The target was an FeS cluster biogenesis domain-containing protein: MNIQLTPLAKERLNTSLGVRPGYVKLFYDTEGCGCDGITVLLIINEPDSGDIKVEAGLIPLLINPQQEIYYEEFMRLDADPNYPSFKLSSNSMVYSTNVKIRDIR

The starting antibody Fv, numbered sequentially along each chain, was: VH: EVQLVESGGGLVQPGGSLRLSCAASGFTFSNIWMNWVRQAPGKGLEWVGQIKSKRRGGTTHYAESVKGRFTISRDDSKNSLYLQMNSLKTEDTAVYYCARPDPDTYGGLAYWGQGTTVTVSS VL: DIVMTQTPLSLSVTPGQPASISCKSSQSLKEFYGQWLLNWVLQKPGQSPQRLIYEASSRDSGVPDRFSGSGSGTDFTLKISRVEAEDVGVYYCMQYSDGYTFGQGTKLEIK

The predicted pose of the binder on its target:
């Protein structure tokens, strides 16, 4: 799985990571959304058991491989210029226009 | 663009039955938990019930005021939500809205239809 | 069941003045990642309800920044810094922590 980051998305992810040790995890959350699930970006201290790297340039980005089925091999992550959120898409569809990043370190 | 269009409202006598429909478009209907909300004339909003996705067992939940009389169903092949109302009472007179969450904002009720009016009167 | 209590039930405001609406829940609401599961909804005259605020404090797309939500636990507030004529309608808080429950509504009118 590969995620192309726009320049603004890279900047925002790096700002959220800051100087503290951490990883960005693409997480499919199945609780609380009134739906089957929602994509969230989590900042975590250490990879969870079984997490794998996602090709996202220099960003330390992880996914649980059991959740890869929710996405395509080539994804794009844009940042919203006006709001603290991201757009996750592929060439074929938009997955979400309001992906939140949440630091849980 | 998300659209929700209710239909099937009308005048019905107490004790009667009516079936409401909500036609959905502009999103993947099959994985969204759908809701009915009503508003009696001059009153506030009241949640009526919810149906989960078929993947989550198609489980329904209802407000106490309608349990045993109302049944929510869905047809994912037609992108349609239904409300079967039986044993109708005058207090069921309301505008009925279908509503759905926006998963990206952790639920709530982000999108609402225009409503369909049900009048229960002799 | 979680009961939502709004105050006041009616407001009459001169254009340009601020307005504030309180919403209290009978028990603490759930939060996910520090965000409370509460909507603010506006129903303008003759229209369907529309969401203004999600997660207690986040504005929906297209909602003017004169609207702000705040609060935690059991106590939540919607503020309008400068009321405009287009803001008339009935404002509802709605919890979605355990089922869905609306407050009674607050009718906002222009003096």
């Amino acid at each position: 799985m590969n995620i192309q980051l726009t320049p603004l998305a890279k900047e925002r992810l790096n700002t959220s990571l800051g100087v503290r040790p951490g990883y960005v995890k693409l997480f499919y959350d199945t609780e609380g959304c009134g739906c089957d699930g929602i994509t969230v970006l989590l900042i975590i201290n250490e990879p969870d058991s079984g997490d794998i790297k996602v090709e996202a340039g220099l960003i330390p980005l992880l996914i649980n491989p059991q959740q890869e089925i929710y996405y395509e091999e080539f994804m794009r992550l844009d940042a919203d210029p006006n709001y603290p959120s991201f757009k996750l898409s592929s060439n074929s569809m938009v997955y979400s226009t309001n992906v939140k990043i949440r630091d849980i370190r | 663009e998300v659209q929700l269009v209710e239909s099937g409202g009308g005048l019905v006598q107490p004790g009667g039955s009516l079936r409401l429909s909500c036609a959905a478009s502009g999103f993947t209907f099959s994985n969204i938990w759908m809701n009915w909300v009503r508003q009696a004339p001059g009153k506030g909003l009241e949640w009526v019930g919810q149906i989960k996705s078929k993947r989550r067992g198609g489980t329904t939940h209802y407000a106490e005021s309608v349990k045993g009389r109302f049944t929510i169903s869905r047809d994912d092949s037609k992108n349609s939500l239904y409300l079967q109302m039986n044993s109708l009472k005058t207090e069921d007179t309301a505008v009925y809205y279908c509503a759905r969450p926006d998963p990206d904002t952790y639920g709530g009720l982000a999108y609402w239809g225009q409503g369909t009016t049900v009048t229960v009167s002799s | 069941d979680i009961v939502m209590t709004q105050t006041p039930l009616s407001l009459s405001v001169t254009p340009g003045q601020p307005a504030s609406i309180s919403c209290k829940s009978s028990q603490s609401l759930k939060e996910f990642y520090g965000q409370w599961l509460l909507n603010w909804v506006l129903q303008k005259p003759g229209q369907s309800p529309q969401r203004l605020i999600y997660e207690a404090s986040s504005r929906d797309s297209g909602v003017p920044d004169r609207f702000s939500g705040s609060g935690s636990g059991t106590d939540f507030t919607l503020k309008i810094s400068r009321v405009e004529a287009e803001d008339v309608g009935v404002y509802y808080c709605m919890q979605y922590s355990d089922g869905y429950t609306f407050g009674q509504g607050t009718k906002l009118e222009i003096k």

All structures and mutation effects were inferred from computation, not measured.

The first candidate carried light-chain Y54→R. The original tyrosine, in CDR-L2, had no steady contact with the target. The predicted effect on binding was a probable wash, and the starting design remained the incumbent. The arginine lay near target K100, and heavy-chain D104 lost its hydrogen bond to target S96. A positive charge beside another presumably had little to offer.

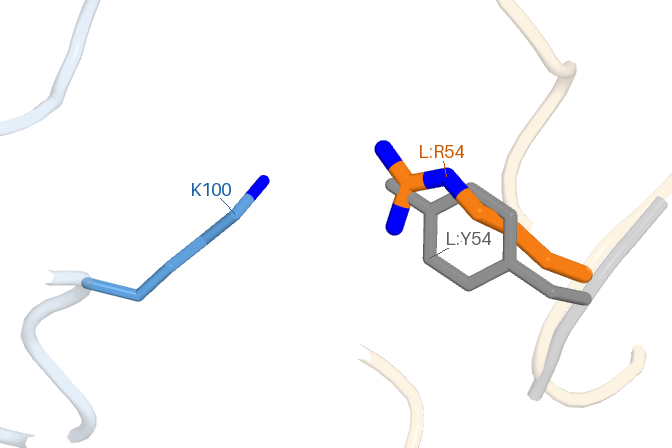
Light-chain Y54→R near target K100, with the old side chain gray, the new one orange and the target residue blue. Throughout, dashed lines are the polar contacts of just the one model drawn; the text goes by what most predictions agree on, which may be fewer bonds.

The second candidate carried heavy-chain P101→N, replacing a CDR-H3 proline that rested against target G34. Predicted binding moved in neither direction, so the proline stayed. The asparagine hydrogen-bonded to the G34 backbone, and heavy-chain Y106 gained contact with target C33. Packing had apparently been exchanged for a polar interaction of similar worth.

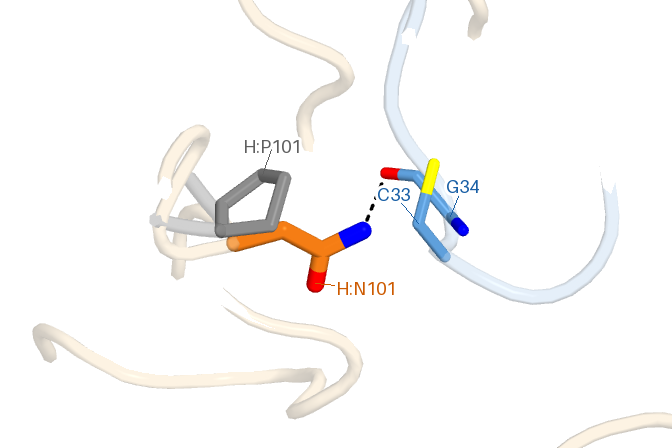
Heavy-chain P101→N beside target C33 and G34.

Heavy-chain Y106→Q altered a CDR-H3 tyrosine that hydrogen-bonded to target D29 and lay against target I38 and R102. The mutation was expected to leave binding about as it was, and it was not kept. The glutamine only grazed target C33 and I38. The contacts did not explain why losing the ring cost so little.

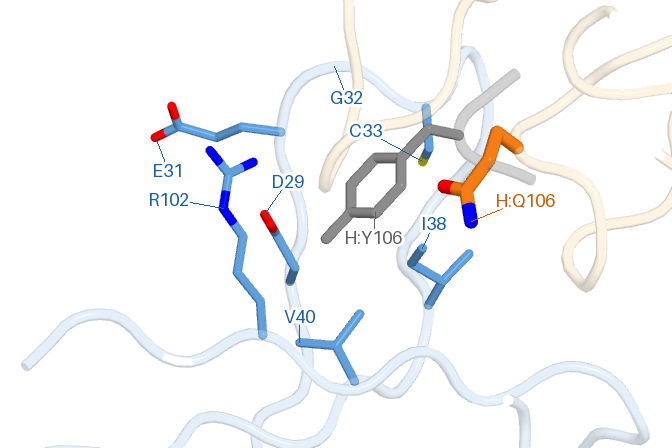
Heavy-chain Y106→Q among target residues including D29, C33, I38 and R102.

In CDR-H1, heavy-chain W33→F replaced a tryptophan that covered target G34 and C35 and hydrogen-bonded to target D36. The likely effect was stronger predicted binding, and this candidate became the incumbent. Phenylalanine kept the packing, lost the bond to D36 and formed a backbone-to-backbone hydrogen bond with G34. Heavy-chain G107 gained a similar bond with target G32, while heavy-chain D104 switched its hydrogen bond from target S96 to N98. The smaller ring may have let this glycine-rich target loop settle closer to the antibody backbone.

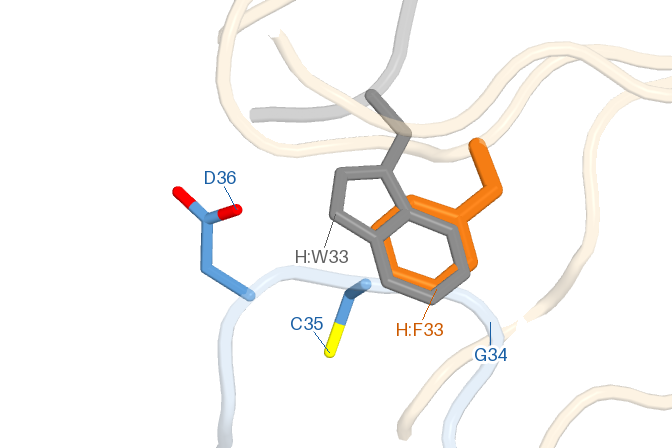
Heavy-chain W33→F with target G34, C35 and D36.

Light-chain F32→K came next, in CDR-L1. The phenylalanine had touched target E31 and G32 in the starting design but had no steady partner in the incumbent. The prediction was a probable improvement, and the mutation was carried forward with heavy-chain F33. The lysine formed a salt bridge with target D29 and a hydrogen bond to the backbone of target E31. A flexible, positively charged side chain seemed to suit this acidic stretch better than a nonpolar ring.

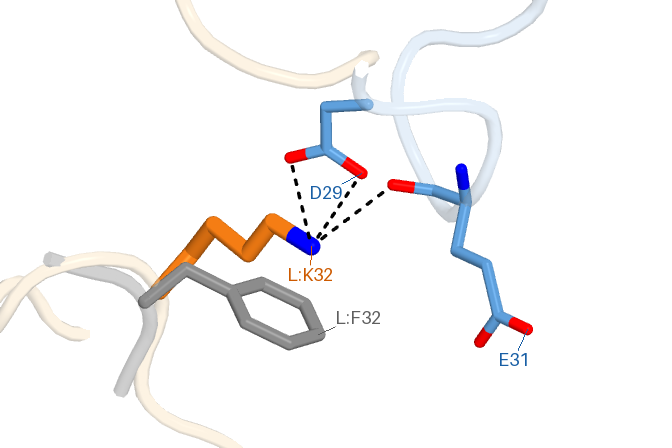
Light-chain F32→K with target D29 and E31.

The sixth candidate combined heavy-chain P103→G and D104→N in CDR-H3. The proline had leaned on target C35, while the aspartate had a hydrogen bond to target N98 and a backbone hydrogen bond to target R102. The direction of predicted binding was upward, and both mutations entered the incumbent. The glycine only brushed target C35, G37 and I38, and the asparagine hydrogen-bonded to target S96 and lay against N98. Heavy-chain Y106 gained a hydrogen bond to target D29 and packing against D29 and G32, as light-chain Y33 lost its own bond to D29. A more flexible, less acidic loop may have seated Y106 better, but neither mutation was tested alone, so the credit belonged to the pair.

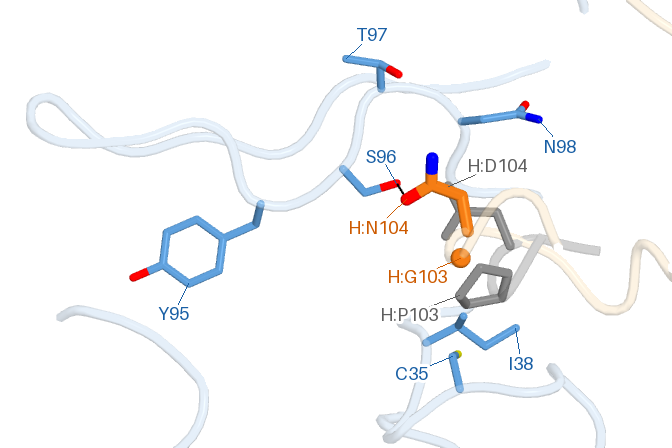
Heavy-chain P103→G and D104→N with target residues including C35, I38, S96 and N98.

Heavy-chain Y106→A returned to the CDR-H3 tyrosine, which now hydrogen-bonded to target D29 and contacted target G32, I38, V40 and R102 as well. The mutation was expected to weaken binding greatly, and the incumbent stood. The antibody adopted a different pose, with the alanine against target C35. Since glutamine had been tolerated earlier, the position may have needed more bulk than a methyl group, or the tyrosine may have become more important after the intervening mutations.

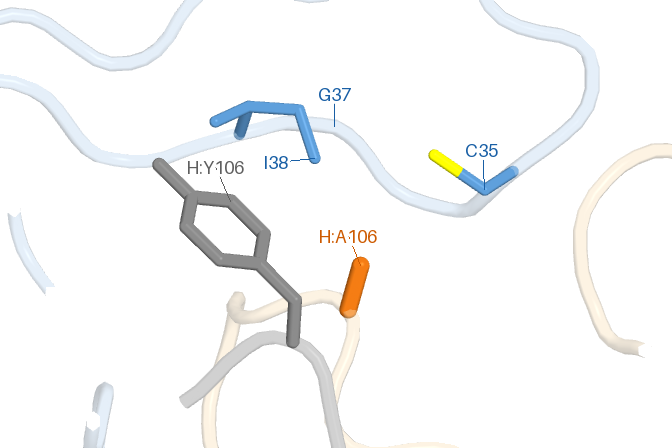
Heavy-chain Y106→A with target C35, G37 and I38, the incumbent overlaid on the candidate's pose.

Heavy-chain S53→A changed a CDR-H2 serine that hydrogen-bonded to target D36. The likely effect was much weaker predicted binding, so the serine was retained. The candidate could not be placed on the target with confidence, leaving no new contacts to interpret. Alanine lacks the hydroxyl of serine, which suggested that this small hydrogen-bond donor helped anchor the D36 carboxylate.

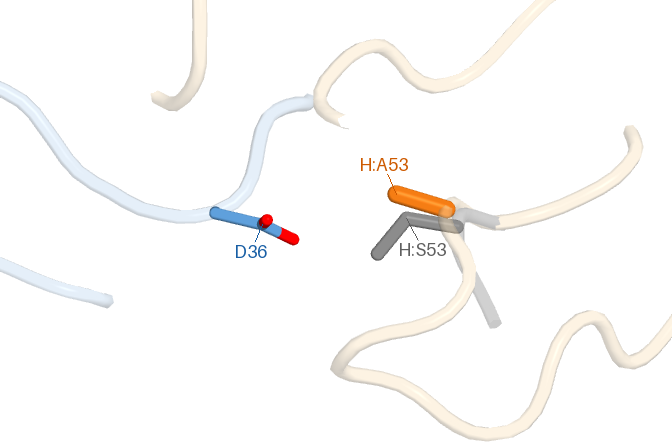
Heavy-chain S53→A near target D36, the candidate overlaid on the incumbent's pose.

Also in CDR-H2, heavy-chain R56→F replaced an arginine that lay along target T30 and D36 and hydrogen-bonded to the D36 backbone. The prediction was a probable impairment, and a large one, so the mutation was dropped. Again no reliable arrangement of the complex emerged. A phenyl ring supplies neither a hydrogen-bond donor nor a positive charge, and either might have mattered beside this acidic loop.

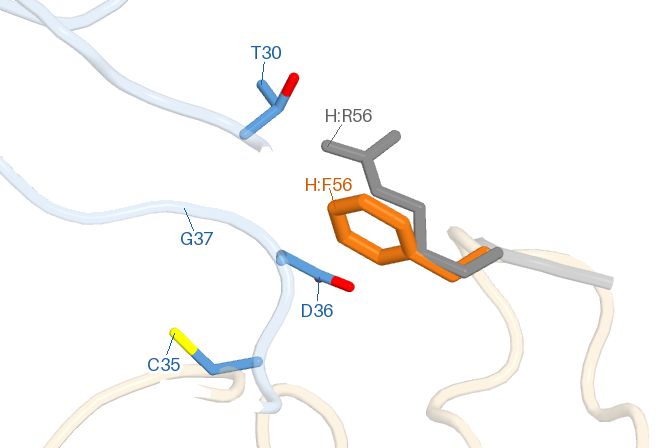
Heavy-chain R56→F near target T30, C35, D36 and G37, the candidate overlaid on the incumbent's pose.

The tenth candidate carried heavy-chain F33→T. The phenylalanine had rested on target G34 and C35 and shared a backbone hydrogen bond with G34. Predicted binding went sharply downward, and the incumbent was unchanged. Threonine touched C35 and hydrogen-bonded to both the side chain and backbone of target D36, but the pose shifted. Heavy-chain N31 lost its backbone bond to D36, heavy-chain R55 its packing on D36, and heavy-chain P101 its packing on G34. Both aromatic residues had fared better here, so a ring probably held the target loop in a way that extra hydrogen bonds could not replace.

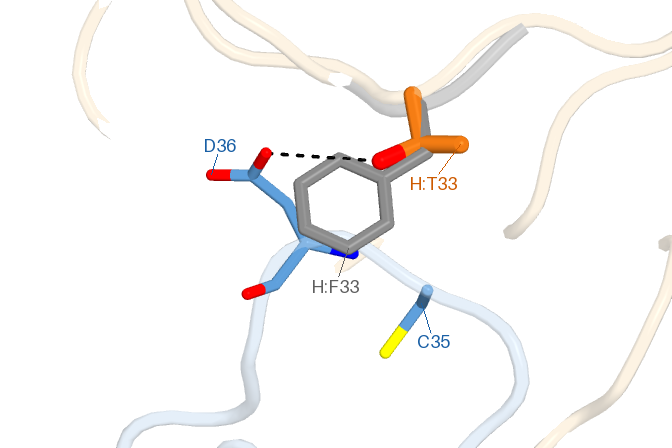
Heavy-chain F33→T with target C35 and D36, the incumbent overlaid on the candidate's pose.

Light-chain Y33→R altered a CDR-L1 tyrosine that sat against target L42, R102 and I104. It was expected to weaken binding and was not adopted. The arginine contacted target F27, L42 and R102 and formed a salt bridge with target D29, but no longer reached I104. Light-chain Y54 and R59 also lost hydrogen bonds they had by then formed with target Y83. This largely nonpolar patch, bordered by a positive residue, plausibly suited a neutral ring better than another charge.

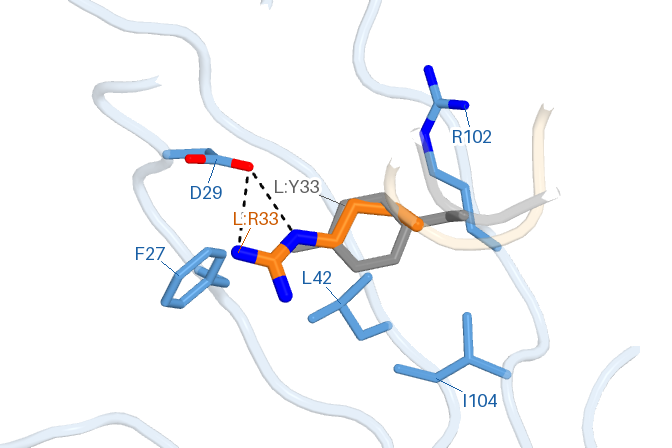
Light-chain Y33→R with target F27, D29, L42, R102 and I104.

Heavy-chain T105→N changed a CDR-H3 threonine that made only glancing contact with target C33, I38, N98 and K100. The likely effect was far weaker modelled binding, and threonine stayed. The asparagine found no steady partner and the pose shifted, separating heavy-chain N104 from target S96, heavy-chain Y106 from target V40, and light-chain Y54 from target Y83. The threonine's own contacts did not account for so large an effect, though its branched side chain may have helped shape the loop.

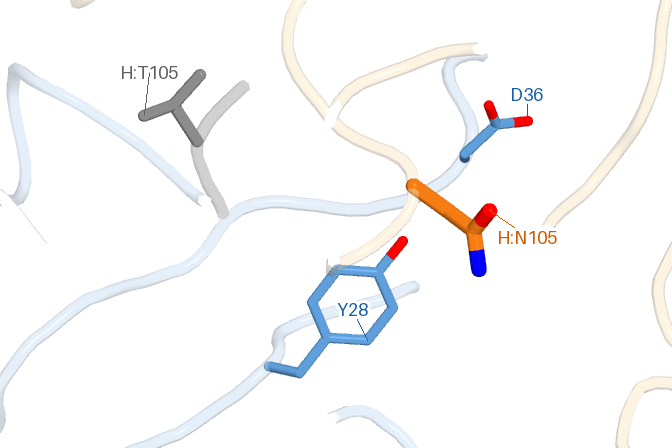
Heavy-chain T105→N with target Y28 and D36, the incumbent overlaid on the candidate's pose.

In CDR-L2, light-chain E55→W replaced a glutamate that formed a salt bridge with target R102. A large impairment was the predicted result, and the incumbent was kept. The tryptophan lay against target K100 and R102, and heavy-chain Y106 gained contact with target C33. However, hydrogen bonds from heavy-chain N104 to target S96 and from light-chain K32 to the target E31 backbone disappeared. Bulk appeared to be a poor substitute for a complementary charge at this basic patch.

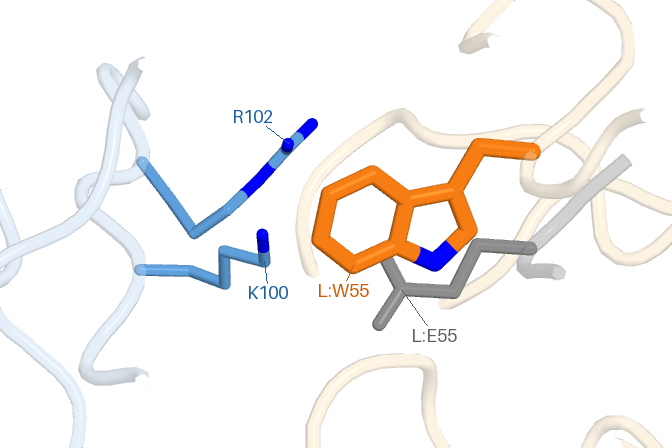
Light-chain E55→W with target K100 and R102.

Light-chain Y33→I revisited the tyrosine that contacted target L42, R102 and I104. Computed binding moved downward, so the tyrosine remained. Isoleucine kept L42 and R102 but not I104. Heavy-chain N31 gained packing against target D36, while light-chain K32 lost its hydrogen bond to target E31 and light-chain Y54 lost those to target Y83 and K100. Nonpolar character alone seemed insufficient: like arginine, isoleucine lacked the broad ring that spanned this patch.

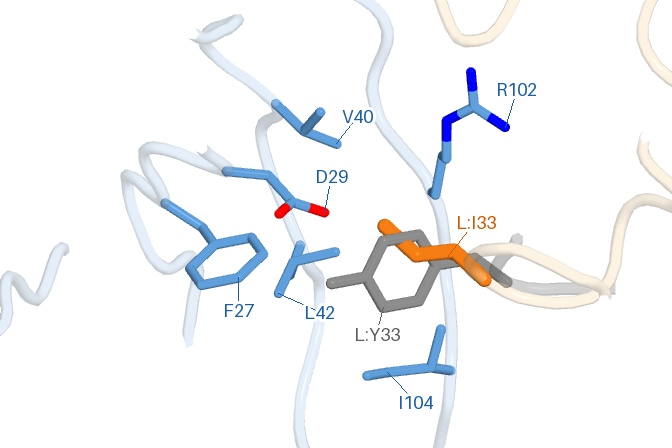
Light-chain Y33→I with target residues including L42, R102 and I104.

Heavy-chain N31→K changed a CDR-H1 asparagine whose backbone hydrogen-bonded to that of target D36. The mutation was expected to improve binding, and the candidate became the incumbent. Lysine preserved the backbone bond and added packing against D36. Its longer side chain probably supplied that contact, and its charge may have complemented the aspartate, although no salt bridge was seen.

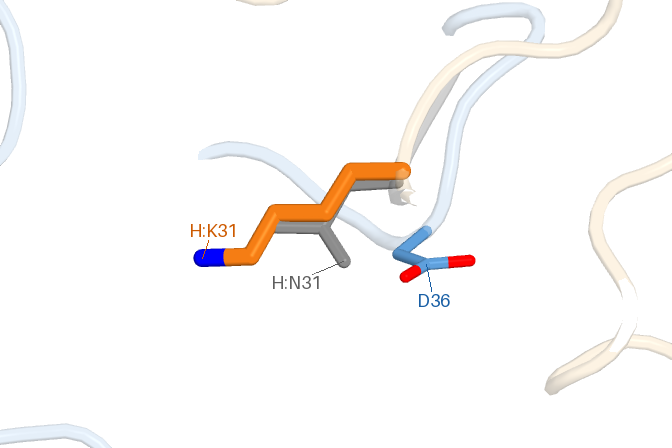
Heavy-chain N31→K beside target D36.

The best design overall combined heavy-chain N31→K, W33→F, P103→G and D104→N with light-chain F32→K. Its interface was modelled with confidence, and its predicted binding was far better than that of the starting design. Its sequence was: VH: EVQLVESGGGLVQPGGSLRLSCAASGFTFSKIFMNWVRQAPGKGLEWVGQIKSKRRGGTTHYAESVKGRFTISRDDSKNSLYLQMNSLKTEDTAVYYCARPDGNTYGGLAYWGQGTTVTVSS VL: DIVMTQTPLSLSVTPGQPASISCKSSQSLKEKYGQWLLNWVLQKPGQSPQRLIYEASSRDSGVPDRFSGSGSGTDFTLKISRVEAEDVGVYYCMQYSDGYTFGQGTKLEIK

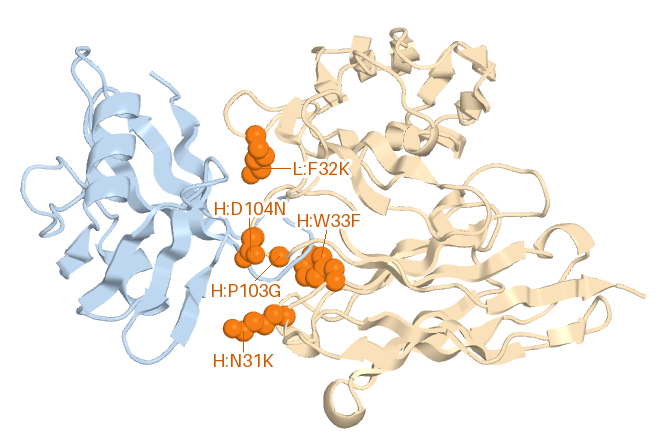
The whole final complex, with the target pale blue, the antibody pale orange and the side chains that differ from the start as orange spheres.

The predictions favored a binder that held the target loop around G34 to D36 with a compact aromatic ring at heavy-chain 33, a small hydroxyl at heavy-chain 53, and long, positive side chains at heavy-chain 31 and 56. In CDR-H3, they favored heavy-chain G103 and N104 as a pair, threonine at 105 and a sizeable residue at 106, where tyrosine reached target D29 and the neighboring strands. On the light chain, they favored lysine at 32 for target D29, glutamate at 55 for target R102, and tyrosine at 33 across target L42 and I104.

The changes to avoid, by the same predictions, were removing the CDR-H2 hydrogen-bond donors around target D36, giving up the ring at position 33 of either chain, trading the light-chain E55 salt bridge for bulk, and cutting heavy-chain Y106 back to alanine. Even a residue with little direct contact, such as heavy-chain T105, could not be assumed free to change.